# Designing an antibody against an LpdD-like protein

A tryptophan lies exposed on a helix of the target, a bacterial LpdD-like chaperone-like domain-containing protein, with charged side chains nearby. The binder is an antibody Fv.

Target sequence: MKEYHTIIAENSKYQIELKAFCCDTDYSVTICGGTHYHVGAVAFGYAKMETDNLPGHKATVSVICGFGHRDDEVARWAARYLATELKCNVSVTAGVHIGNASHDELNVLMENCREACRKLVLQISDEKSKLS

Starting antibody: VH: QVQLVQSGAEVKKPGASVKVSCKASGYTFTSYNIHWVRQAPGQGLEWMGWILPKDGYTNYAQKFQGRVTMTRDTSISTAYMELSRLRSDDTAVYYCARLSYDPDNYLKTSLDYWGQGTLVTVSS VL: DIQMTQSPSSLSASVGDRVTITCRASQSIDDYLNWYQQKPGKAPKLLIYAASTLQSGVPSRFSGSGSGTDFTLTISSLQPEDFATYYCQQTNLSPYTFGQGTKVEIK

A model of the two together, with the target as the first chain:
């Protein structure tokens, strides 16, 4: 399986590491970061290819969540974003943690998660344009 | 009540630097990111970047990367934005603003309180 | 960068009119969109965040709707104090870009 790897803010407590595997047309993605990697939530984004005529045309997302509110929001956001932009099915496992994090620290972690996902979309899009 | 008070207007020559201050009061300074936004005369709003006051971590718009430096002094609850190698098109009102977020979803953020603005005029 | 395009650039309206301003994103931003009001010589003021959530202290005649790429700010009955410039801002991906603004003027 083709593999993708991105690190944002490497060697800081705001580090986000993303790994993704290409499953033919679909992707399996893991996003971890902060000071302690774990698995806090899993989300699945569905591309709505056969239901594109429904109002509100964006990927449908299902989320399974442990105890971390921020992990479920990250997983949900990433699954929706990636499925929408890549027009495919995507699984996202998320685990992001800073012990006793303030709200602004959580915000920085979330921004870095979004940046990691944006870079993944750009990497995949660039590769597809070269495979004309 | 939450308040952001900025330093006064400045006039600069091309090639100089300017440092604008933003003093926060009425809330815990180290718990909220500070964003900087500018507005050229008669123009719209342009996002410049943010600083995390707790430890000084920053994020700059690529347009300003290499010319902007955002800092803070937590002992006096003050954020700073410095812009170097000024050009005439840097003439603008510079705002600081506090980032707020929804406690039920930290991804839903907004700039809920703004400083009064600081006019920086760059002219030869 | 995500480009935010507002329509119209300006409009003239009378007190009591229903005013609608639109904002379009160059890519999906879900509901990560805010609306600001700015009066001449003043800092922007937050009206709506997350596309549709009204900020505390903002009159209920303001409402927001939309998700994905197309968003609308509505003023149900325009008041004299509502003559201002309105900006949308996306908060989905850095840089957190603003629309070019919509100026609402007295007819």
């Amino acid at each position: 399986m083709k593999e993708y790897h991105t690190i944002i803010a490497e060697n800081s407590k705001y580090q986000i590491e993303l790994k993704a595997f290409c499953c033919d047309t679909d992707y399996s993605v893991t996003i971890c970061g902060g000071t302690h990697y774990h698995v806090g939530a899993v989300a699945f984004g569905y591309a709505k290819m056969e239901t594109d005529n429904l109002p509100g045309h964006k990927a449908t997302v299902s989320v399974i969540c442990g105890f971390g509110h921020r992990d479920d929001e990250v997983a949900r956001w990433a699954a929706r974003y990636l499925a929408t932009e890549l027009k495919c099915n995507v699984s996202v496992t998320a685990g992001v943690h800073i012990g006793n994090a303030s709200h602004d620290e959580l915000n920085v972690l979330m921004e870095n998660c979004r940046e990691a996902c944006r870079k993944l979309v750009l990497q995949i899009s660039d590769e597809k344009s070269k495979l004309s | 009540q939450v308040q952001l008070v900025q330093s006064g207007a400045e006039v600069k020559k091309p090639g100089a630097s300017v440092k604008v201050s933003c003093k926060a009061s009425g809330y815990t300074f180290t718990s909220y990111n500070i964003h900087w936004v500018r507005q050229a005369p008669g123009q719209g709003l342009e996002w410049m970047g943010w600083i995390l006051p707790k430890d000084g971590y920053t994020n700059y718009a690529q347009k300003f990367q290499g010319r902007v430096t955002m800092t803070r002094d937590t002992s006096i609850s003050t954020a700073y934005m410095e812009l170097s190698r000024l050009r005439s098109d840097d003439t603008a009102v510079y705002y600081c603003a506090r980032l707020s977020y929804d406690p039920d979803n930290y991804l839903k953020t907004s700039l809920d309180y703004w400083g009064q603005g600081t006019l920086v005029t760059v002219s030869s | 960068d995500i480009q935010m395009t507002q329509s119209p650039s300006s409009l003239s309206a009378s007190v009591g009119d229903r005013v609608t301003i639109t904002c379009r994103a160059s890519q999906s931003i879900d509901d990560y969109l805010n609306w600001y009001q700015q009066k001449p010589g003043k800092a922007p003021k937050l009206l709506i965040y997350a596309a549709s959530t009204l900020q505390s202290g903002v009159p209920s005649r303001f409402s927001g709707s939309g998700s994905g790429t197309d968003f609308t700010l509505t003023i149900s009955s325009l008041q004299p104090e509502d003559f201002a410039t309105y900006y949308c801002q996306q908060t989905n991906l850095s840089p957190y870009t603003f629309g070019q603004g919509t100026k609402v003027e007295i007819k």

Numbering runs sequentially along each chain rather than by an antibody scheme. Antibody residues are marked heavy or light; all others belong to the target.

Initially, the light chain covers that tryptophan, W77, while the heavy chain lies against Y14 and the helix running from H103 past R114. All structures and rankings here come from computer prediction, with nothing measured in an experiment.

## 1. Heavy N59A + heavy Y106Q + light N92K

What happens when CDR-H2, CDR-H3 and CDR-L3 change together? The variant ranks far lower than the start. Heavy N59 has no lasting contact, but heavy Y106 rests on H103 and L106, and light N92 hydrogen-bonds to W77 and, through backbone, R114. Disturbing either could be costly, though no reliable model of the new complex emerges.

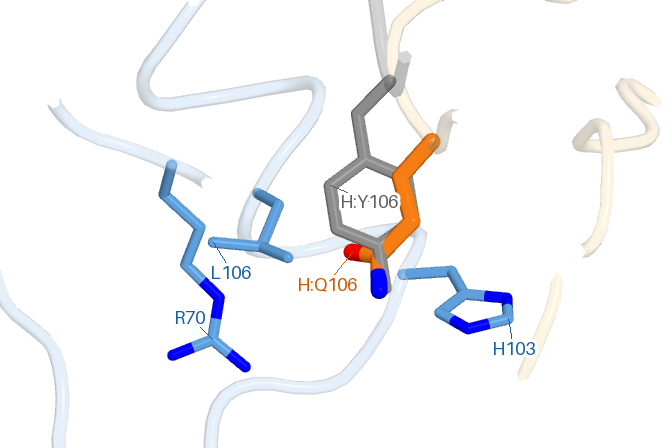
Heavy Y106Q is shown with the old side chain gray, the new one orange, and target R70, H103 and L106 blue. Each close-up shows one of several predicted models, with close polar atoms joined by dashes; a bond that most other predictions lack is treated as absent in the text.

## 2. Heavy S31V + heavy Y101R

Do valine in CDR-H1 and arginine in CDR-H3 suit the site? They rank far lower. Heavy S31 only grazes H103 and D104, whereas heavy Y101 leans on H103. Flexible arginine may replace that ring poorly, but the new arrangement is too uncertain to tell.

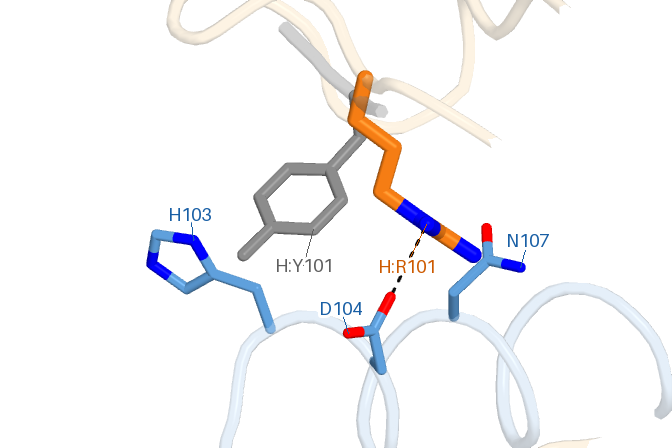
Heavy Y101R appears with target H103, D104 and N107.

## 3. Heavy Y106K + light Y32I

Can lysine and isoleucine stand in for two tyrosines? This pair lands far lower. It removes the CDR-H3 ring against H103 and L106 and the CDR-L1 ring against W77. Lost aromatic packing is a plausible cause, without a dependable structure to confirm it.

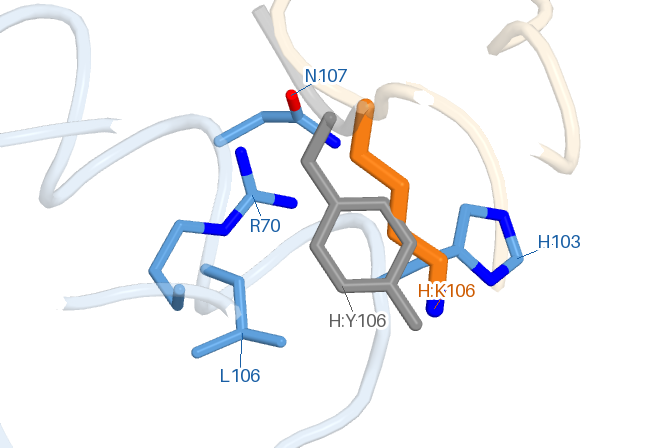
Heavy Y106K is drawn beside target R70, H103, L106 and N107.

## 4. Heavy L52N + heavy Y106F

What if CDR-H2 gains an amide and CDR-H3 sheds a hydroxyl? The rank is about the same, so the start stays. Heavy L52 touches Y14, D104 and V108; asparagine keeps the last two and hydrogen-bonds to Y14 and D104. Heavy F106 keeps L106 but trades H103 for R70, E73 and M110. Hydrogen bonds lost elsewhere, to N107 and R114, may offset these gains.

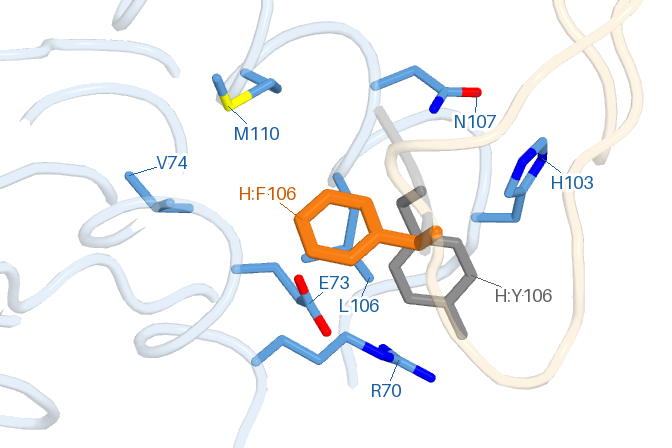
Heavy Y106F is shown among target R70, E73, H103, L106 and M110.

## 5. Heavy S31V + heavy Y101N + heavy L107R

How does valine in CDR-H1 fare with a more polar CDR-H3? The variant ranks roughly level and is not kept. Heavy V31 still makes little contact, and heavy N101 exchanges packing on H103 for a hydrogen bond to D104. Heavy L107 nestles against E73 and M110; arginine instead forms a salt bridge with E73 but approaches positive R76, so attraction and repulsion may cancel.

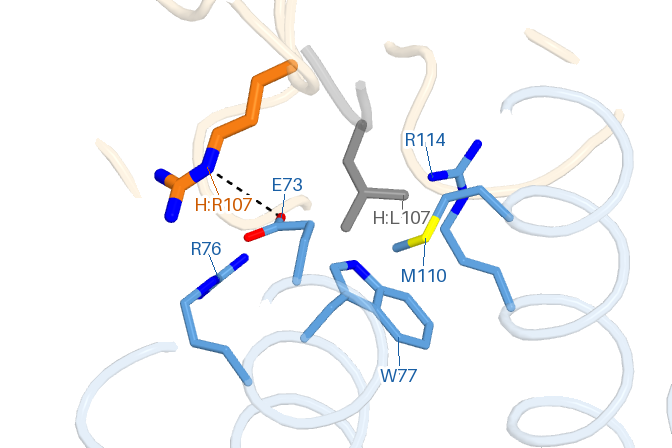
Heavy L107R appears with target E73, R76, W77, M110 and R114.

## 6. Heavy S31L + light L93P

What do leucine in CDR-H1 and proline in CDR-L3 bring? A far lower rank, and no trustworthy model. Heavy S31 is peripheral, while light L93 fits against W77, Y81 and R114. Proline has less reach and restricts the backbone, which could upset that fit, although the bulkier heavy L31 may contribute.

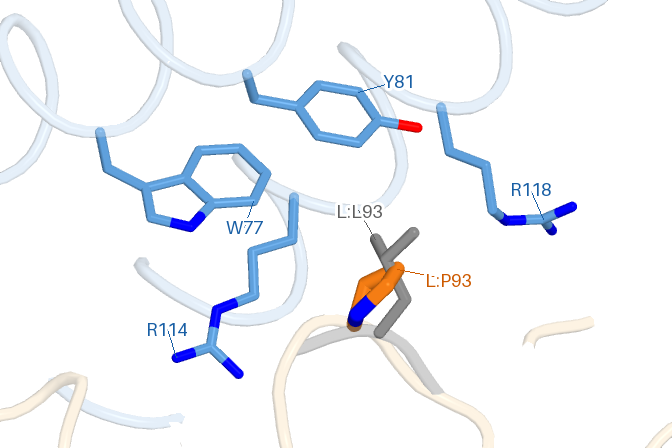
Light L93P is drawn with target W77, Y81, R114 and R118.

## 7. Heavy S31D + heavy L52M

How about aspartate in CDR-H1 and methionine in CDR-H2? This variant ranks higher and becomes the best design so far. Where serine only grazes, heavy D31 makes a backbone-to-backbone hydrogen bond with D104, despite their like charges. Heavy M52 keeps leucine's contacts and adds E105. Nearby, heavy K54 gains a salt bridge to D104 and a hydrogen bond to S102. Either mutation could be improving the fit around this helix end.

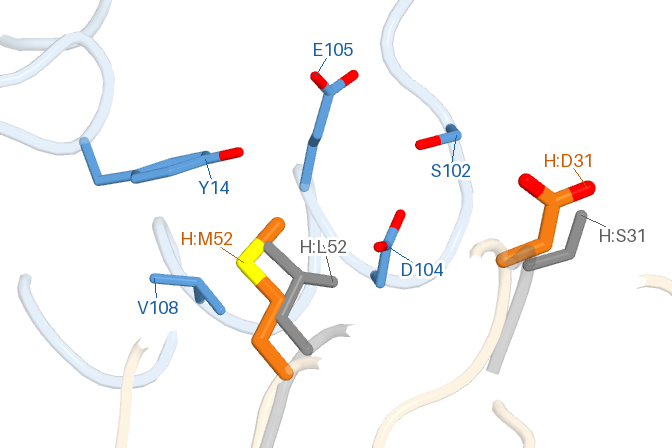
Heavy L52M and heavy S31D appear with target Y14, S102, D104, E105 and V108.

## 8. Heavy L107D + light Y32D

Is there a place for added aspartates in CDR-H3 and CDR-L1? These rank far lower than the best design so far. Heavy L107 covers E73, W77 and M110, and light Y32 also lies on W77. The new complex is unresolved, but short acids would probably sacrifice that packing and could repel E73.

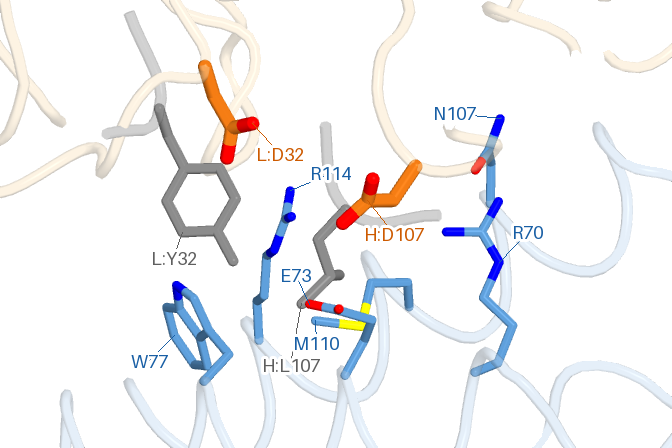
Heavy L107D and light Y32D are shown near target E73, W77, M110 and R114.

## 9. Heavy M52L + heavy D55A + heavy Y106N

What follows from restoring leucine and trimming an aspartate in CDR-H2, with asparagine in CDR-H3? The variant falls far lower and cannot be placed reliably on the target. It gives up methionine's packing, the hydrogen bond from heavy D55 to Y14, and the heavy Y106 ring, now against R70 and L106. Their separate costs are unknown.

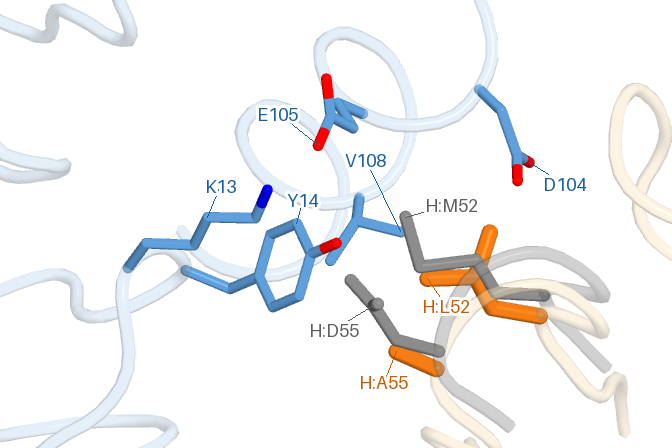
Heavy M52L and heavy D55A are drawn with target K13, Y14, D104, E105 and V108.

## 10. Heavy N33A + heavy Y101S

Do smaller side chains serve in CDR-H1 and CDR-H3? Here they rank far lower. Heavy N33 touches D104 and hydrogen-bonds to N107; alanine offers only a backbone bond to D104. Heavy S101 hydrogen-bonds to H103 in place of ring packing, and heavy K54 loses its bonds to S102 and D104. The new bonds apparently cannot repay these losses.

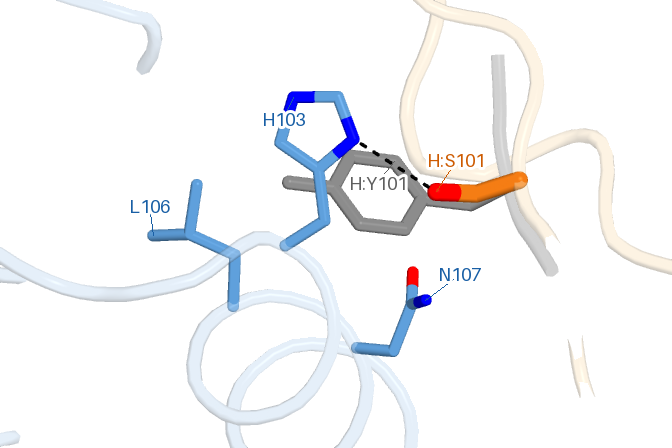
Heavy Y101S appears beside target H103, L106 and N107.

## 11. Heavy D31A + heavy L99Y

What if CDR-H1 loses a charge while CDR-H3 gains a ring? The result ranks far lower, with no credible complex. Heavy D31 bonds to D104 through backbone, which alanine could in principle retain. Heavy L99 sits against N107, where tyrosine might be too bulky, though neither mutation is tested alone.

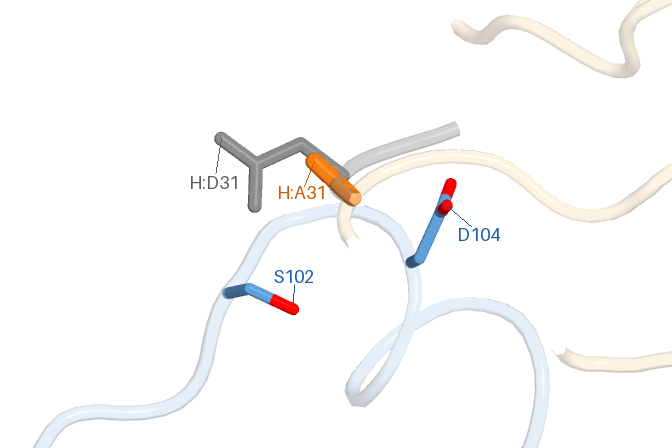
Heavy D31A is shown with target S102 and D104.

## 12. Heavy N33L + heavy L99K + heavy Y106N

How does leucine in CDR-H1 combine with lysine and asparagine in CDR-H3? The combination ranks higher, and all three mutations carry forward. Heavy L33 replaces the hydrogen bond to N107 with packing and adds a backbone bond to D104. Heavy K99 still touches N107 and forms a salt bridge with D104. Heavy N106 leaves R70 and L106 to hydrogen-bond with the backbone of H103. Together they seem to complement the acidic start of this helix.

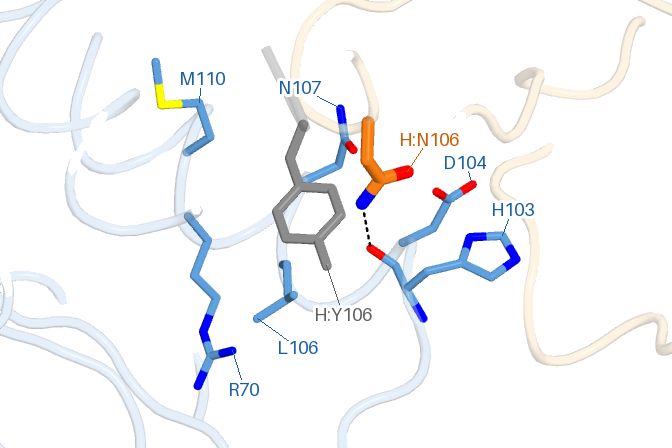
Heavy Y106N is drawn among target R70, H103, D104, L106, N107 and M110.

## 13. Heavy L33D + heavy M52L + light S94T

Where do aspartate in CDR-H1, leucine in CDR-H2 and threonine in CDR-L3 leave the design? It ranks lower. Heavy D33 gives up packing on D104 and N107 and puts negative charge beside D104, a likely penalty. Heavy L52 only brushes the surface methionine covers, while light T94 preserves the backbone bond to R118.

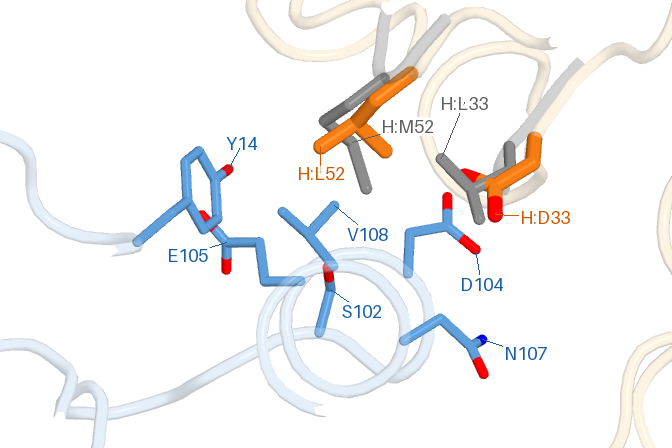
Heavy M52L and heavy L33D appear with target Y14, D104, E105, N107 and V108.

## 14. Heavy N106R + light N92D + light L93F

What comes of arginine in CDR-H3 with aspartate and phenylalanine in CDR-L3? A lower rank. Heavy R106 abandons H103 for a salt bridge with E73, close to positive R70. Light D92 pairs with R114, and light F93 shifts from Y81 toward R114 and E115, but both lose W77. The new salt bridges seem not to compensate.

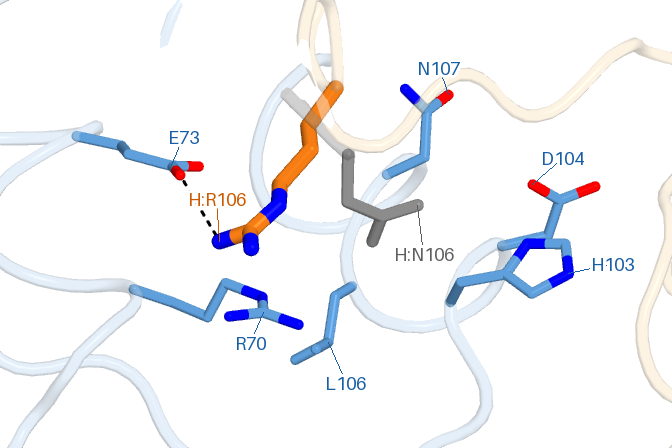
Heavy N106R is shown near target R70, E73, H103 and N107.

## 15. Heavy W50R + heavy M52L + heavy D55A

How do three mutations within CDR-H2 fare? They rank higher and are kept. Heavy W50 lies on V108 and E111; arginine instead makes a salt bridge with E111. Heavy L52 retains methionine's contacts and adds Y14. Heavy A55 still touches Y14, losing the bonds to Y14 and K13 but also a negative charge near E105. Better charge matching may explain the gain. Every mutation from variant 9 is now present, so their effect evidently depends on the surrounding residues.

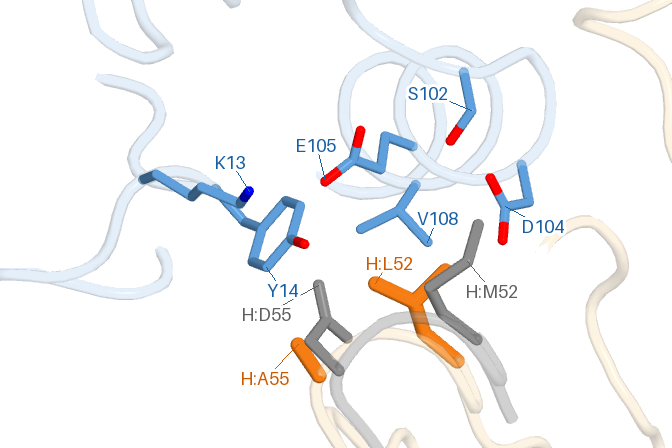
Heavy M52L and heavy D55A appear beside target K13, Y14, D104, E105 and V108.

## What the predictions favor

Variant 15 is the best overall, accumulating the changes from variants 7, 12 and 15. It ranks far higher than the start, with a confidently predicted interface. Its net mutations, all heavy, are S31D + N33L + W50R + D55A + L99K + Y106N.

Final antibody: VH: QVQLVQSGAEVKKPGASVKVSCKASGYTFTDYLIHWVRQAPGQGLEWMGRILPKAGYTNYAQKFQGRVTMTRDTSISTAYMELSRLRSDDTAVYYCARKSYDPDNNLKTSLDYWGQGTLVTVSS VL: DIQMTQSPSSLSASVGDRVTITCRASQSIDDYLNWYQQKPGKAPKLLIYAASTLQSGVPSRFSGSGSGTDFTLTISSLQPEDFATYYCQQTNLSPYTFGQGTKVEIK

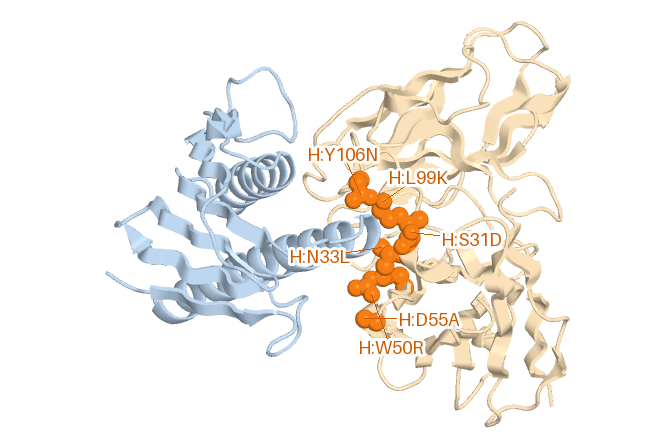
The final complex shows the target in pale blue, the antibody in pale orange, and side chains differing from the start as orange spheres.

Around W77, the predictions favor an aromatic at light 32 and a hydrogen-bonding amide at light 92, flanked by leucines at light 93, against Y81, and heavy 107, against M110. Acidic light D30 complements R76 and R80.

Along the helix beginning at H103, they favor nonpolar packing from heavy L33, L52 and Y57, a ring at heavy 101, and an amide at heavy 106 reaching the target backbone. Positive heavy R50 and K99 suit this acidic stretch, although only heavy R50 retains its salt bridge in the final model. These preferences emerge in combinations, so none is established alone.

The models argue against acids at heavy 33 or 107, against shrinking heavy 33 and 101 together, and against giving up packing on W77, even in exchange for a salt bridge.